# Changes to a minibinder for a DUF4259 domain protein

The target is a DUF4259 domain-containing protein from the Terrabacteria group.

Target sequence: MGAWDIGSFDNDEALDWVFELEKVDDFSILENAFETVIDQKGDSPDATDCSIALCAAEVVASLLDNPASDVPDEVLEWIEDKPEPSTALIKIALKAIKVILDDSELKDLWLETDEYQDWVDNVNTLIENLTEE

Starting binder: SNESMSKEAAKRVVFFLLYLRANGKQKDANKIIAKKSEGMLQSMINAAEEELARVEATGDTSPRTEAYKKLIKILAVILKRAKRRKRAAAQ

The two are predicted to dock like this:
């Protein structure tokens, strides 16, 4: 079970990863989260890695001034002094999200619920927040 | 521009943003915030802080006070980042 609620930050895996985010100053932790999912393309990326990549994508959206409603205060504090994300970072985030939506353990878990469409809608909102200025 | 807004106008925008966020319309809230100048953002922060203080003075500990605190945090971070971008562009 990767998520307790629809929001990308609404699970224990997200909260644990945010504690690790607080320890670094650059975007390498974000890039690693995306690459971990992309490297599993075609092999059904596991739910933990997918949940972390969605959190990392929400951090990128927050760097673009498009935070999710439930963005943790810790993420807001972390982004305060960070530069704008590069086009390359945004593209890899979108690539990771596409992999998750196409075929992943996280998608499969949500398909077993009556909230699958709500989850997809939230991920689509995240995509919009990454592509709209 | 450094345009600001009146205290009452800032308060109305803050109330509307709280409404949007409470109703799951965070994308619309973000769009409104993106159109505000640094002066307008400061006016909105000041208005939200004043309203939070008023609500807290009544002893209210409901989700309403947490909603004000979160909105103030979001506005403050966005304003600080906007100031950083302006400073960097001037170099």
């Amino acid at each position: 079970m990767g998520a307790w609620d629809i929001g990308s930050f609404d699970n224990d895996e997200a909260l644990d990863w945010v504690f690790e985010l607080e320890k670094v100053d650059d975007f390498s932790i974000l890039e690693n989260a995306f690459e971990t999912v992309i490297d599993q393309k075609g092999d059904s990326p596991d739910a933990t890695d997918c949940s972390i990549a969605l959190c990392a994508a929400e951090v990128v959206a927050s760097l673009l001034d498009n935070p999710a409603s439930d963005v943790p205060d810790e993420v807001l504090e972390w982004i305060e002094d960070k530069p704008e994300p590069s086009t390359a970072l945004i593209k890899i985030a979108l690539k990771a999200i596409k992999v998750i939506l196409d075929d992943s353990e996280l998608k499969d878990l949500w398909l077993e619920t009556d909230e699958y469409q709500d989850w997809v809608d939230n991920v689509n909102t995240l995509i919009e927040n990454l592509t709209e200025e | 521009s450094n345009e600001s807004m009146s205290k009452e106008a800032a308060k109305r925008v803050v109330f509307f943003l709280l409404y949007l966020r409470a109703n799951g319309k965070q994308k619309d809230a973000n769009k409104i915030i993106a159109k505000k100048s640094e002066g307008m953002l400061q006016s909105m922060i000041n208005a939200a802080e004043e309203e939070l203080a008023r609500v807290e003075a009544t002893g209210d500990t409901s989700p309403r006070t947490e909603a004000y605190k979160k909105l103030i945090k979001i506005l403050a971070v966005i304003l600080k980042r906007a100031k950083r971008r302006k400073r960097a562009a001037a170099q």

All structures and effects on binding described here are computed predictions, not measurements.

1. Ile78→Arg and Arg84→Lys, both in the binder's helix 4, greatly improve predicted binding. Ile78 only rested against target Asp65, whereas arginine also forms a salt bridge with this acidic loop residue. Lys84 keeps the hydrogen bond to the backbone of target Asp81 but gives up the packing there. The new charge pair may help, though the effects of the two changes cannot be separated. This candidate becomes the template.

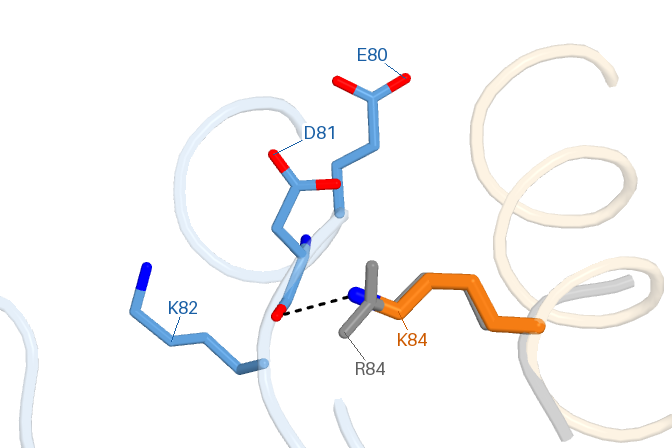
Arg84→Lys beside target Glu80, Asp81 and Lys82, with the old side chain gray, the new one orange and the target's residues blue. In every panel, a dashed line is a polar contact in that particular model; only those that persist from model to model count as bonds in the text.

2. With Lys80→Gln and Lys84→Tyr in helix 4, predicted binding is essentially unchanged. Gln80 still lies against target Glu80 but has no charge for the salt bridge. Tyr84 trades the backbone hydrogen bond for packing along target Asp81, Lys82 and Pro83. Either the losses and gains cancel or neither position matters much. The template stays.

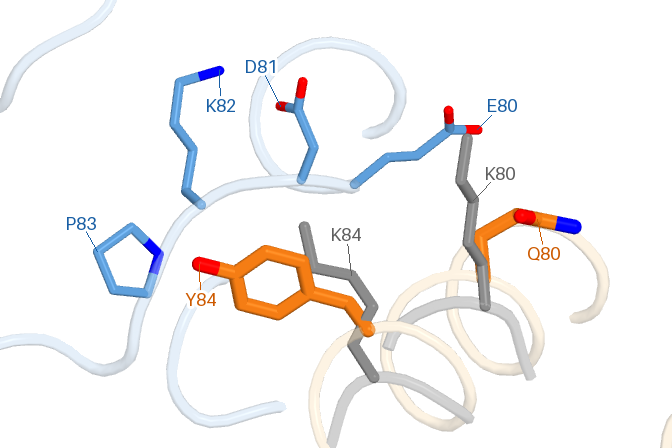
Lys84→Tyr and Lys80→Gln with target Glu80, Asp81, Lys82 and Pro83.

3. Lys25→Leu, in the loop between binder helices 1 and 2, sharply reduces predicted binding. Neither side chain makes steady contact with the target, so the contacts offer no explanation. Removing a positive charge could weaken long-range attraction to this acidic protein, or leucine could disturb the loop. Lys25 is kept.

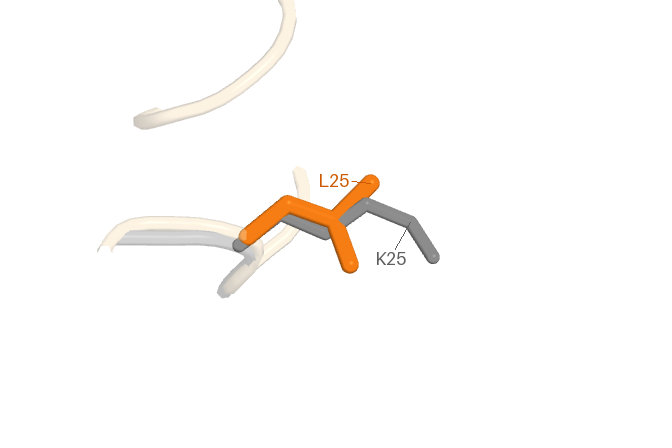
Lys25→Leu, with no target residue close enough to draw.

4. Ala34→Asp in helix 2, together with Arg78→Ile and Leu79→Ala in helix 4, leaves predicted binding much reduced. The model cannot place this binder reliably. In the template, only Arg78 of these residues engages the target, and isoleucine cannot reproduce its salt bridge to target Asp65. The other changes add a negative charge and trim a hydrophobic side chain that may support the fold. Any could contribute, and none is kept.

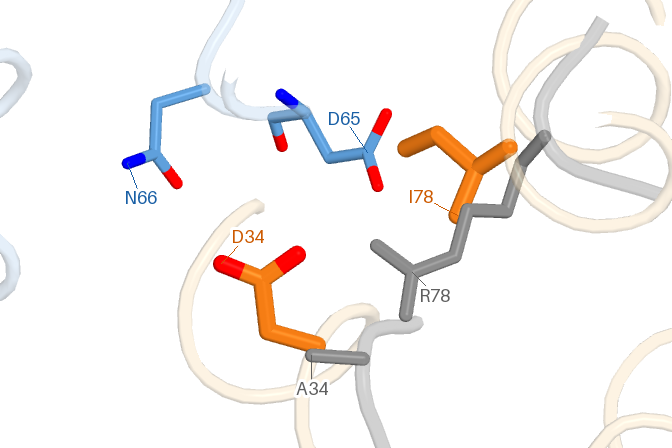
Arg78→Ile and Ala34→Asp, shown with target Asp65 and Asn66.

5. Combining Arg21→Trp in helix 1, Asn30→His in helix 2 and Lys70→Asn in helix 4 reduces predicted binding severely. No dependable binding position emerges. The original residues all hydrogen-bond to the backbone of one target loop, at Ser69, Pro67 and Val71 respectively, and Lys70 also pairs with target Asp73. Backbone hydrogen bonds demand precise reach and geometry, which these replacements may not supply. The template is retained.

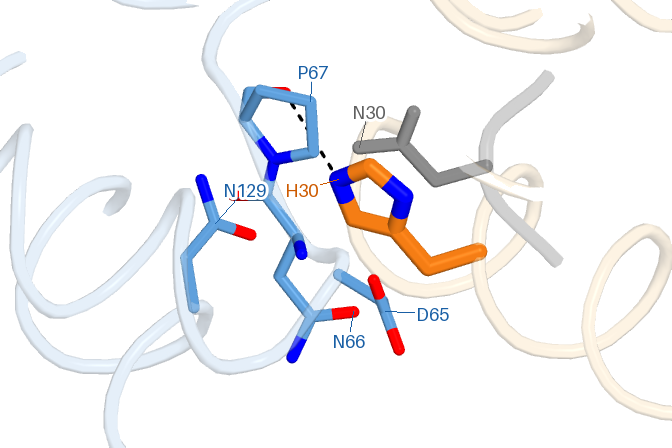
Asn30→His near target Asp65, Asn66, Pro67 and Asn129.

6. Asn23→Gln in helix 1, Lys36→Tyr in a binder loop and Arg78→Ile in helix 4 improve predicted binding. Positions 23 and 36 have no steady target contact before or after. Ile78 packs against target Asp65 without the salt bridge, and binder Lys27 loses its own to target Glu132, while binder Lys73 gains packing on target Asp73. The contacts do not explain the improvement, but they suggest that the charge pair at 78 is dispensable. All three changes enter the template.

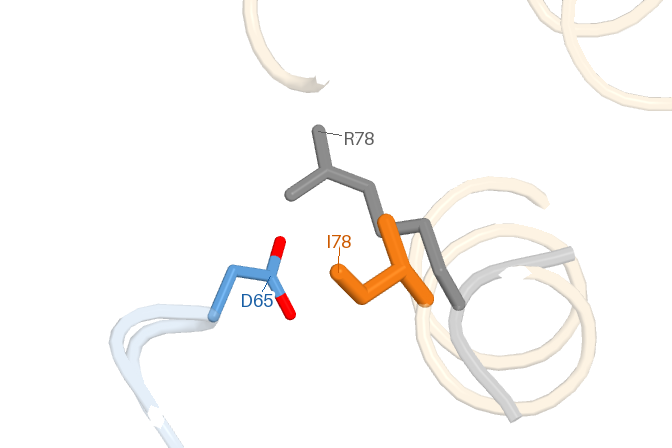
Arg78→Ile next to target Asp65.

7. Arg21→Tyr in helix 1, with Ile74→Asn and Arg81→Asp in helix 4, greatly reduces predicted binding. The binder settles in a different position, where none of the new residues holds on to the target. Arg21 only grazed target Ser69, but Ile74 made a hydrophobic contact with target Leu76. Arg81 hydrogen-bonded to the backbone of target Leu63, Ile79 and Lys82 and paired with target Glu84. Aspartate cannot donate those bonds and would repel the glutamate, making it a likely, though unproven, cause. The candidate is dropped.

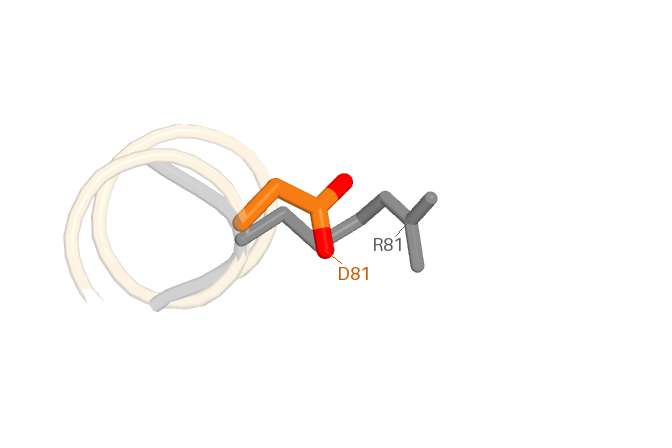
Arg81→Asp, with the old binder superimposed on the new pose and no target residue near enough to draw.

8. Ile78→Asn and Arg81→Lys in helix 4 also bring a large reduction in predicted binding. The placement of the binder becomes uncertain. Lysine preserves the charge at 81, but its amine may be unable to span the backbone oxygens reached by arginine's broad guanidinium group. Asparagine also changes the surface that met target Asp65, so the loss cannot be assigned to lysine alone. Both are set aside.

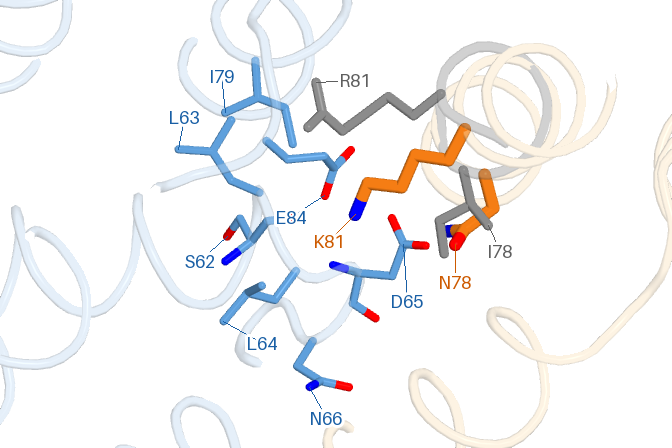
Arg81→Lys and Ile78→Asn overlaid on the template's pose, near target Leu63, Asp65, Ile79 and Glu84.

9. Lys31→Arg in helix 2 and Ile74→Ser in helix 4 reduce predicted binding substantially. Arg31 forms a salt bridge with target Glu132, which lysine hardly reached, and binder Arg81 gains one with target Asp65. Ser74, however, only brushes target Pro67 and Leu76, where isoleucine had packed against the leucine. Losing that hydrophobic contact plausibly costs more than the added charge pairs return. The template stands.

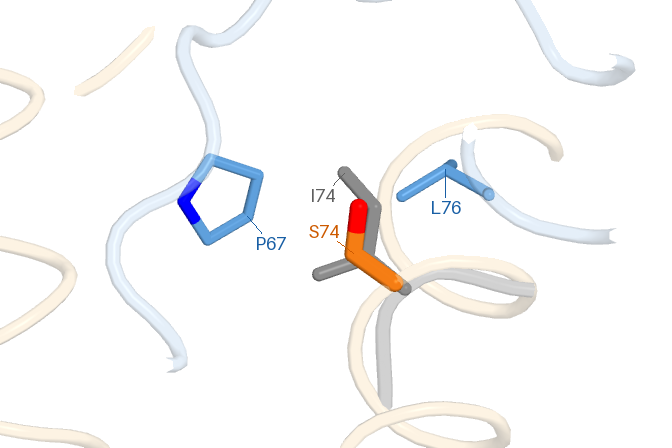
Ile74→Ser beside target Pro67 and Leu76.

10. With Lys27→Glu in helix 2 and Arg85→Leu in helix 4, predicted binding is heavily reduced. The model finds no convincing arrangement of the complex. Lys27 had paired with target Glu128, and Arg85 with target Asp65 and Glu84. One change puts acid against acid and the other removes a counter-charge, so both seem ill suited to this surface. Neither is adopted.

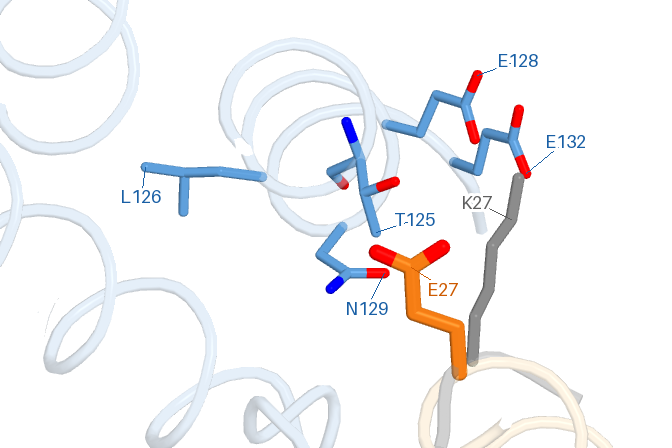
Lys27→Glu superimposed on the template's pose, near target Glu128, Asn129 and Glu132.

11. Ala34→Asp, on its own in helix 2, reduces predicted binding. Neither residue touches the target steadily, and the contacts gained elsewhere, binder Val77 with target Glu80 and binder Arg81 with target Asp65, do not account for a loss. Aspartate favors helices less than alanine and adds negative charge near an acidic partner. Either effect could apply here and in candidate 4. Ala34 stays.

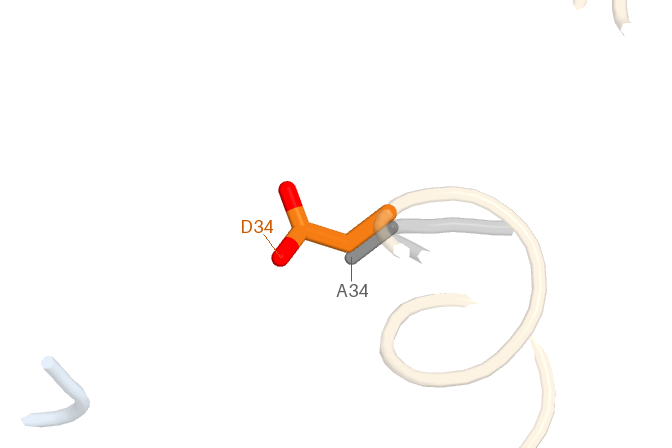
Ala34→Asp, with no target residue within drawing distance.

12. Arg21→Gln in helix 1 and Ile78→Val in helix 4 cause a steep reduction in predicted binding. Gln21 loses a marginal contact with target Ser69, and Val78 still leans on target Asp65. These differences seem too small to explain the result. The missing positive charge or the smaller side chain at 78 may matter in ways the contacts do not show. The template is kept.

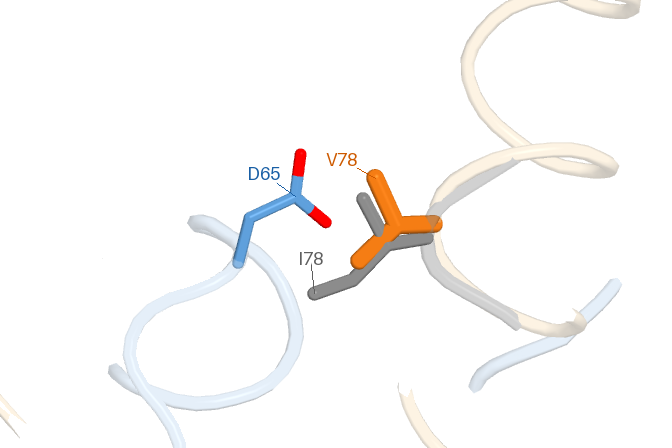
Ile78→Val against target Asp65.

13. Lys73→Arg, Ile74→Arg and Arg81→Tyr, all along helix 4, leave predicted binding greatly reduced. The binder has no well-defined position on the target. Arginine keeps the charge that paired binder Lys73 with target Glu77, but at 74 it brings a charge to the hydrophobic contact with target Leu76. Tyrosine at 81 can neither form a salt bridge nor match arginine's hydrogen bonding. Those two changes look the likelier causes, and all three are discarded.

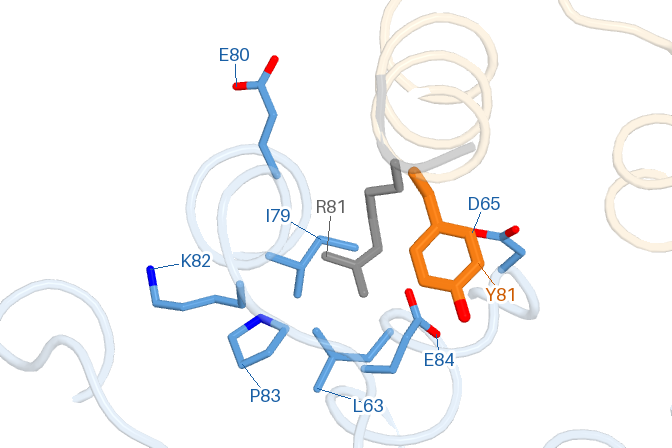
Arg81→Tyr laid onto the template's pose, among target Leu63, Asp65, Ile79, Lys82 and Glu84.

14. Gln26→Phe in helix 2, with Ile78→Glu and Lys84→Phe in helix 4, strongly reduces predicted binding. The resulting complex is too uncertain to read contacts from. Gln26 had rested on target Ala68 and Ser69, where a rigid ring may fit poorly, and Glu78 would face the like charge of target Asp65. Phe84 cannot hydrogen-bond to target Asp81, although candidate 2 tolerated a ring at 84. Nothing carries forward.

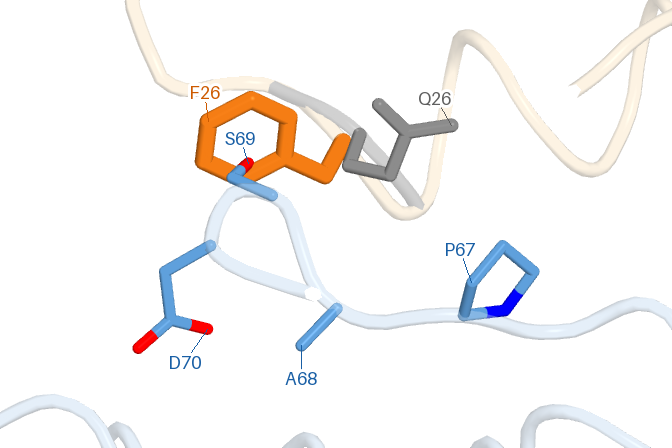
Gln26→Phe overlaid on the template's pose, beside target Pro67, Ala68, Ser69 and Asp70.

15. For Lys27→Asn in helix 2 and Ile78→Tyr in helix 4, predicted binding is reduced by a wide margin. The model does not settle on a trustworthy placement. Asparagine lacks the length and charge with which Lys27 met target Glu128, while tyrosine may crowd the loop at target Asp65. Their shares of the loss are unknown, and the template remains.

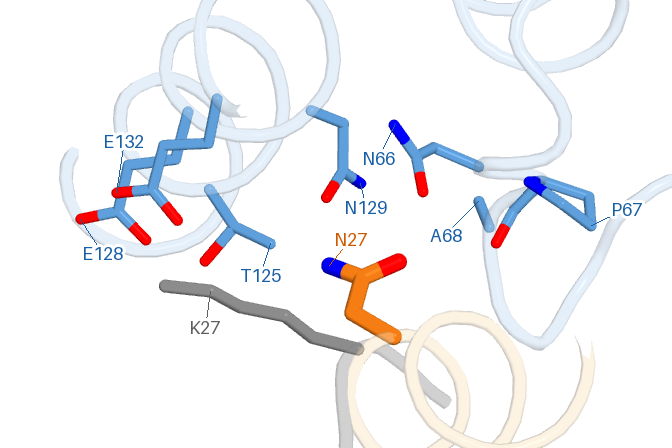
Lys27→Asn laid onto the template's pose, with target Asn66, Glu128, Asn129 and Glu132.

16. Gly24→Thr in the loop after helix 1, Lys27→Tyr in helix 2 and Lys80→His in helix 4 sharply reduce predicted binding. No reliable complex is obtained. Gly24 barely reached target Ser69, but glycine can support turns that threonine would strain. The replaced lysines formed salt bridges with target Glu128 and Glu80. Since candidate 2 tolerated losing the latter, suspicion falls more on positions 24 and 27. These changes are not kept.

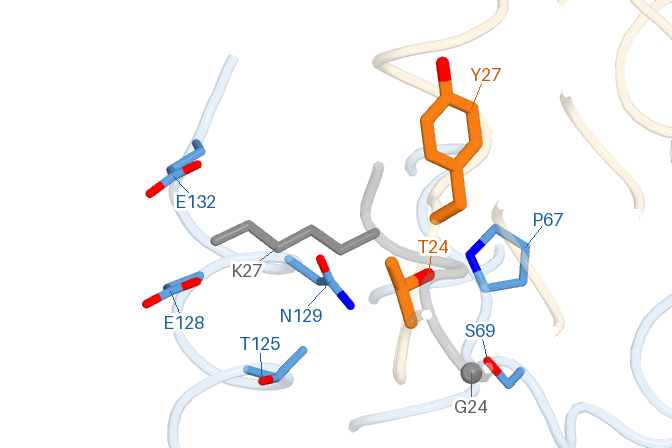
Lys27→Tyr and Gly24→Thr superimposed on the template's pose, near target Pro67, Ser69, Glu128 and Glu132.

17. Leu71→Arg in helix 4 improves predicted binding. Neither residue contacts the target steadily, but the contacts of helix 2 rearrange. Binder Gln26 leaves target Ala68 and Ser69 to pack on target Asn66 and hydrogen-bond to target Asn129. Binder Lys27 exchanges its salt bridge with target Glu128 for a hydrogen bond to that residue's backbone. The benefit is presumably indirect, through this adjustment or the added positive charge. This candidate becomes the template.

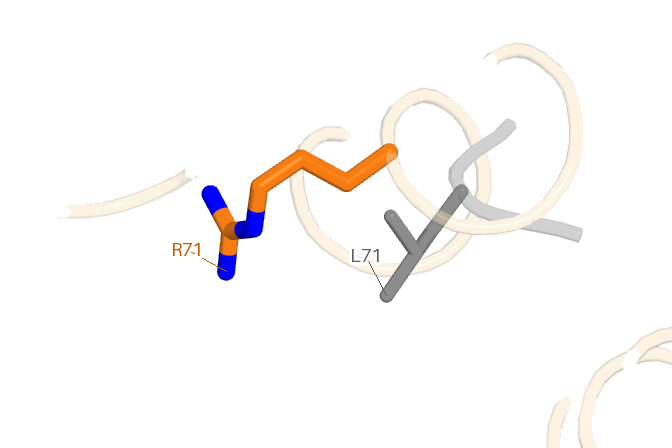
Leu71→Arg, with no target residue close enough to show.

Candidate 17 is the best design overall, with predicted binding greatly improved over the start. It carries Asn23→Gln, Lys36→Tyr, Leu71→Arg and Arg84→Lys, and position 78 is back to isoleucine. None of the changed residues is a steady contact in its confidently modelled interface.

Final binder: SNESMSKEAAKRVVFFLLYLRAQGKQKDANKIIAKYSEGMLQSMINAAEEELARVEATGDTSPRTEAYKKRIKILAVILKRAKKRKRAAAQ

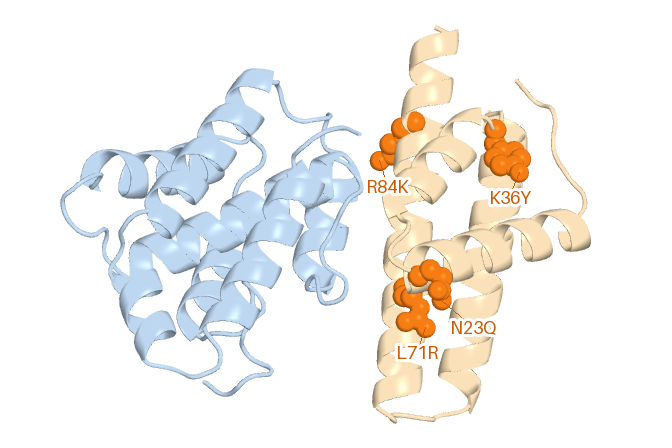
The final complex, with the target pale blue, the binder pale orange and side chains that differ from the start as orange spheres.

For this target, the predictions favor a positively charged helix 4 with a hydrophobic center. Binder Ile74 and Val77 cover the patch around target Val71, Leu76 and Ile79. Binder Arg81 supplies hydrogen bonds to the backbone of target Leu63, Ile79 and Lys82, and joins Arg85 in pairing with target Asp65, while Arg85 also reaches target Glu84. Binder Lys70 and Lys73 meet target Asp73. Isoleucine or arginine is accommodated at binder position 78, and positions 80 and 84 appear more permissive.

On helix 2, the predictions favor polar side chains: Gln26 and Asn30 for target Asn129, Asp65 and Asn66, and a long, basic Lys27 for the backbone of target Glu128 and Thr131. Away from direct contact, single changes support Lys25, Ala34 and Arg71.

The predictions argue against added acidic residues, polar replacements for Ile74, and replacing Arg21, Lys27 or Arg81, although those three arginine and lysine positions and Ile74 were only ever changed alongside others. An extra salt bridge is no guarantee of better predicted binding, and preserving the hydrophobic contact and backbone hydrogen bonds looks the safer course.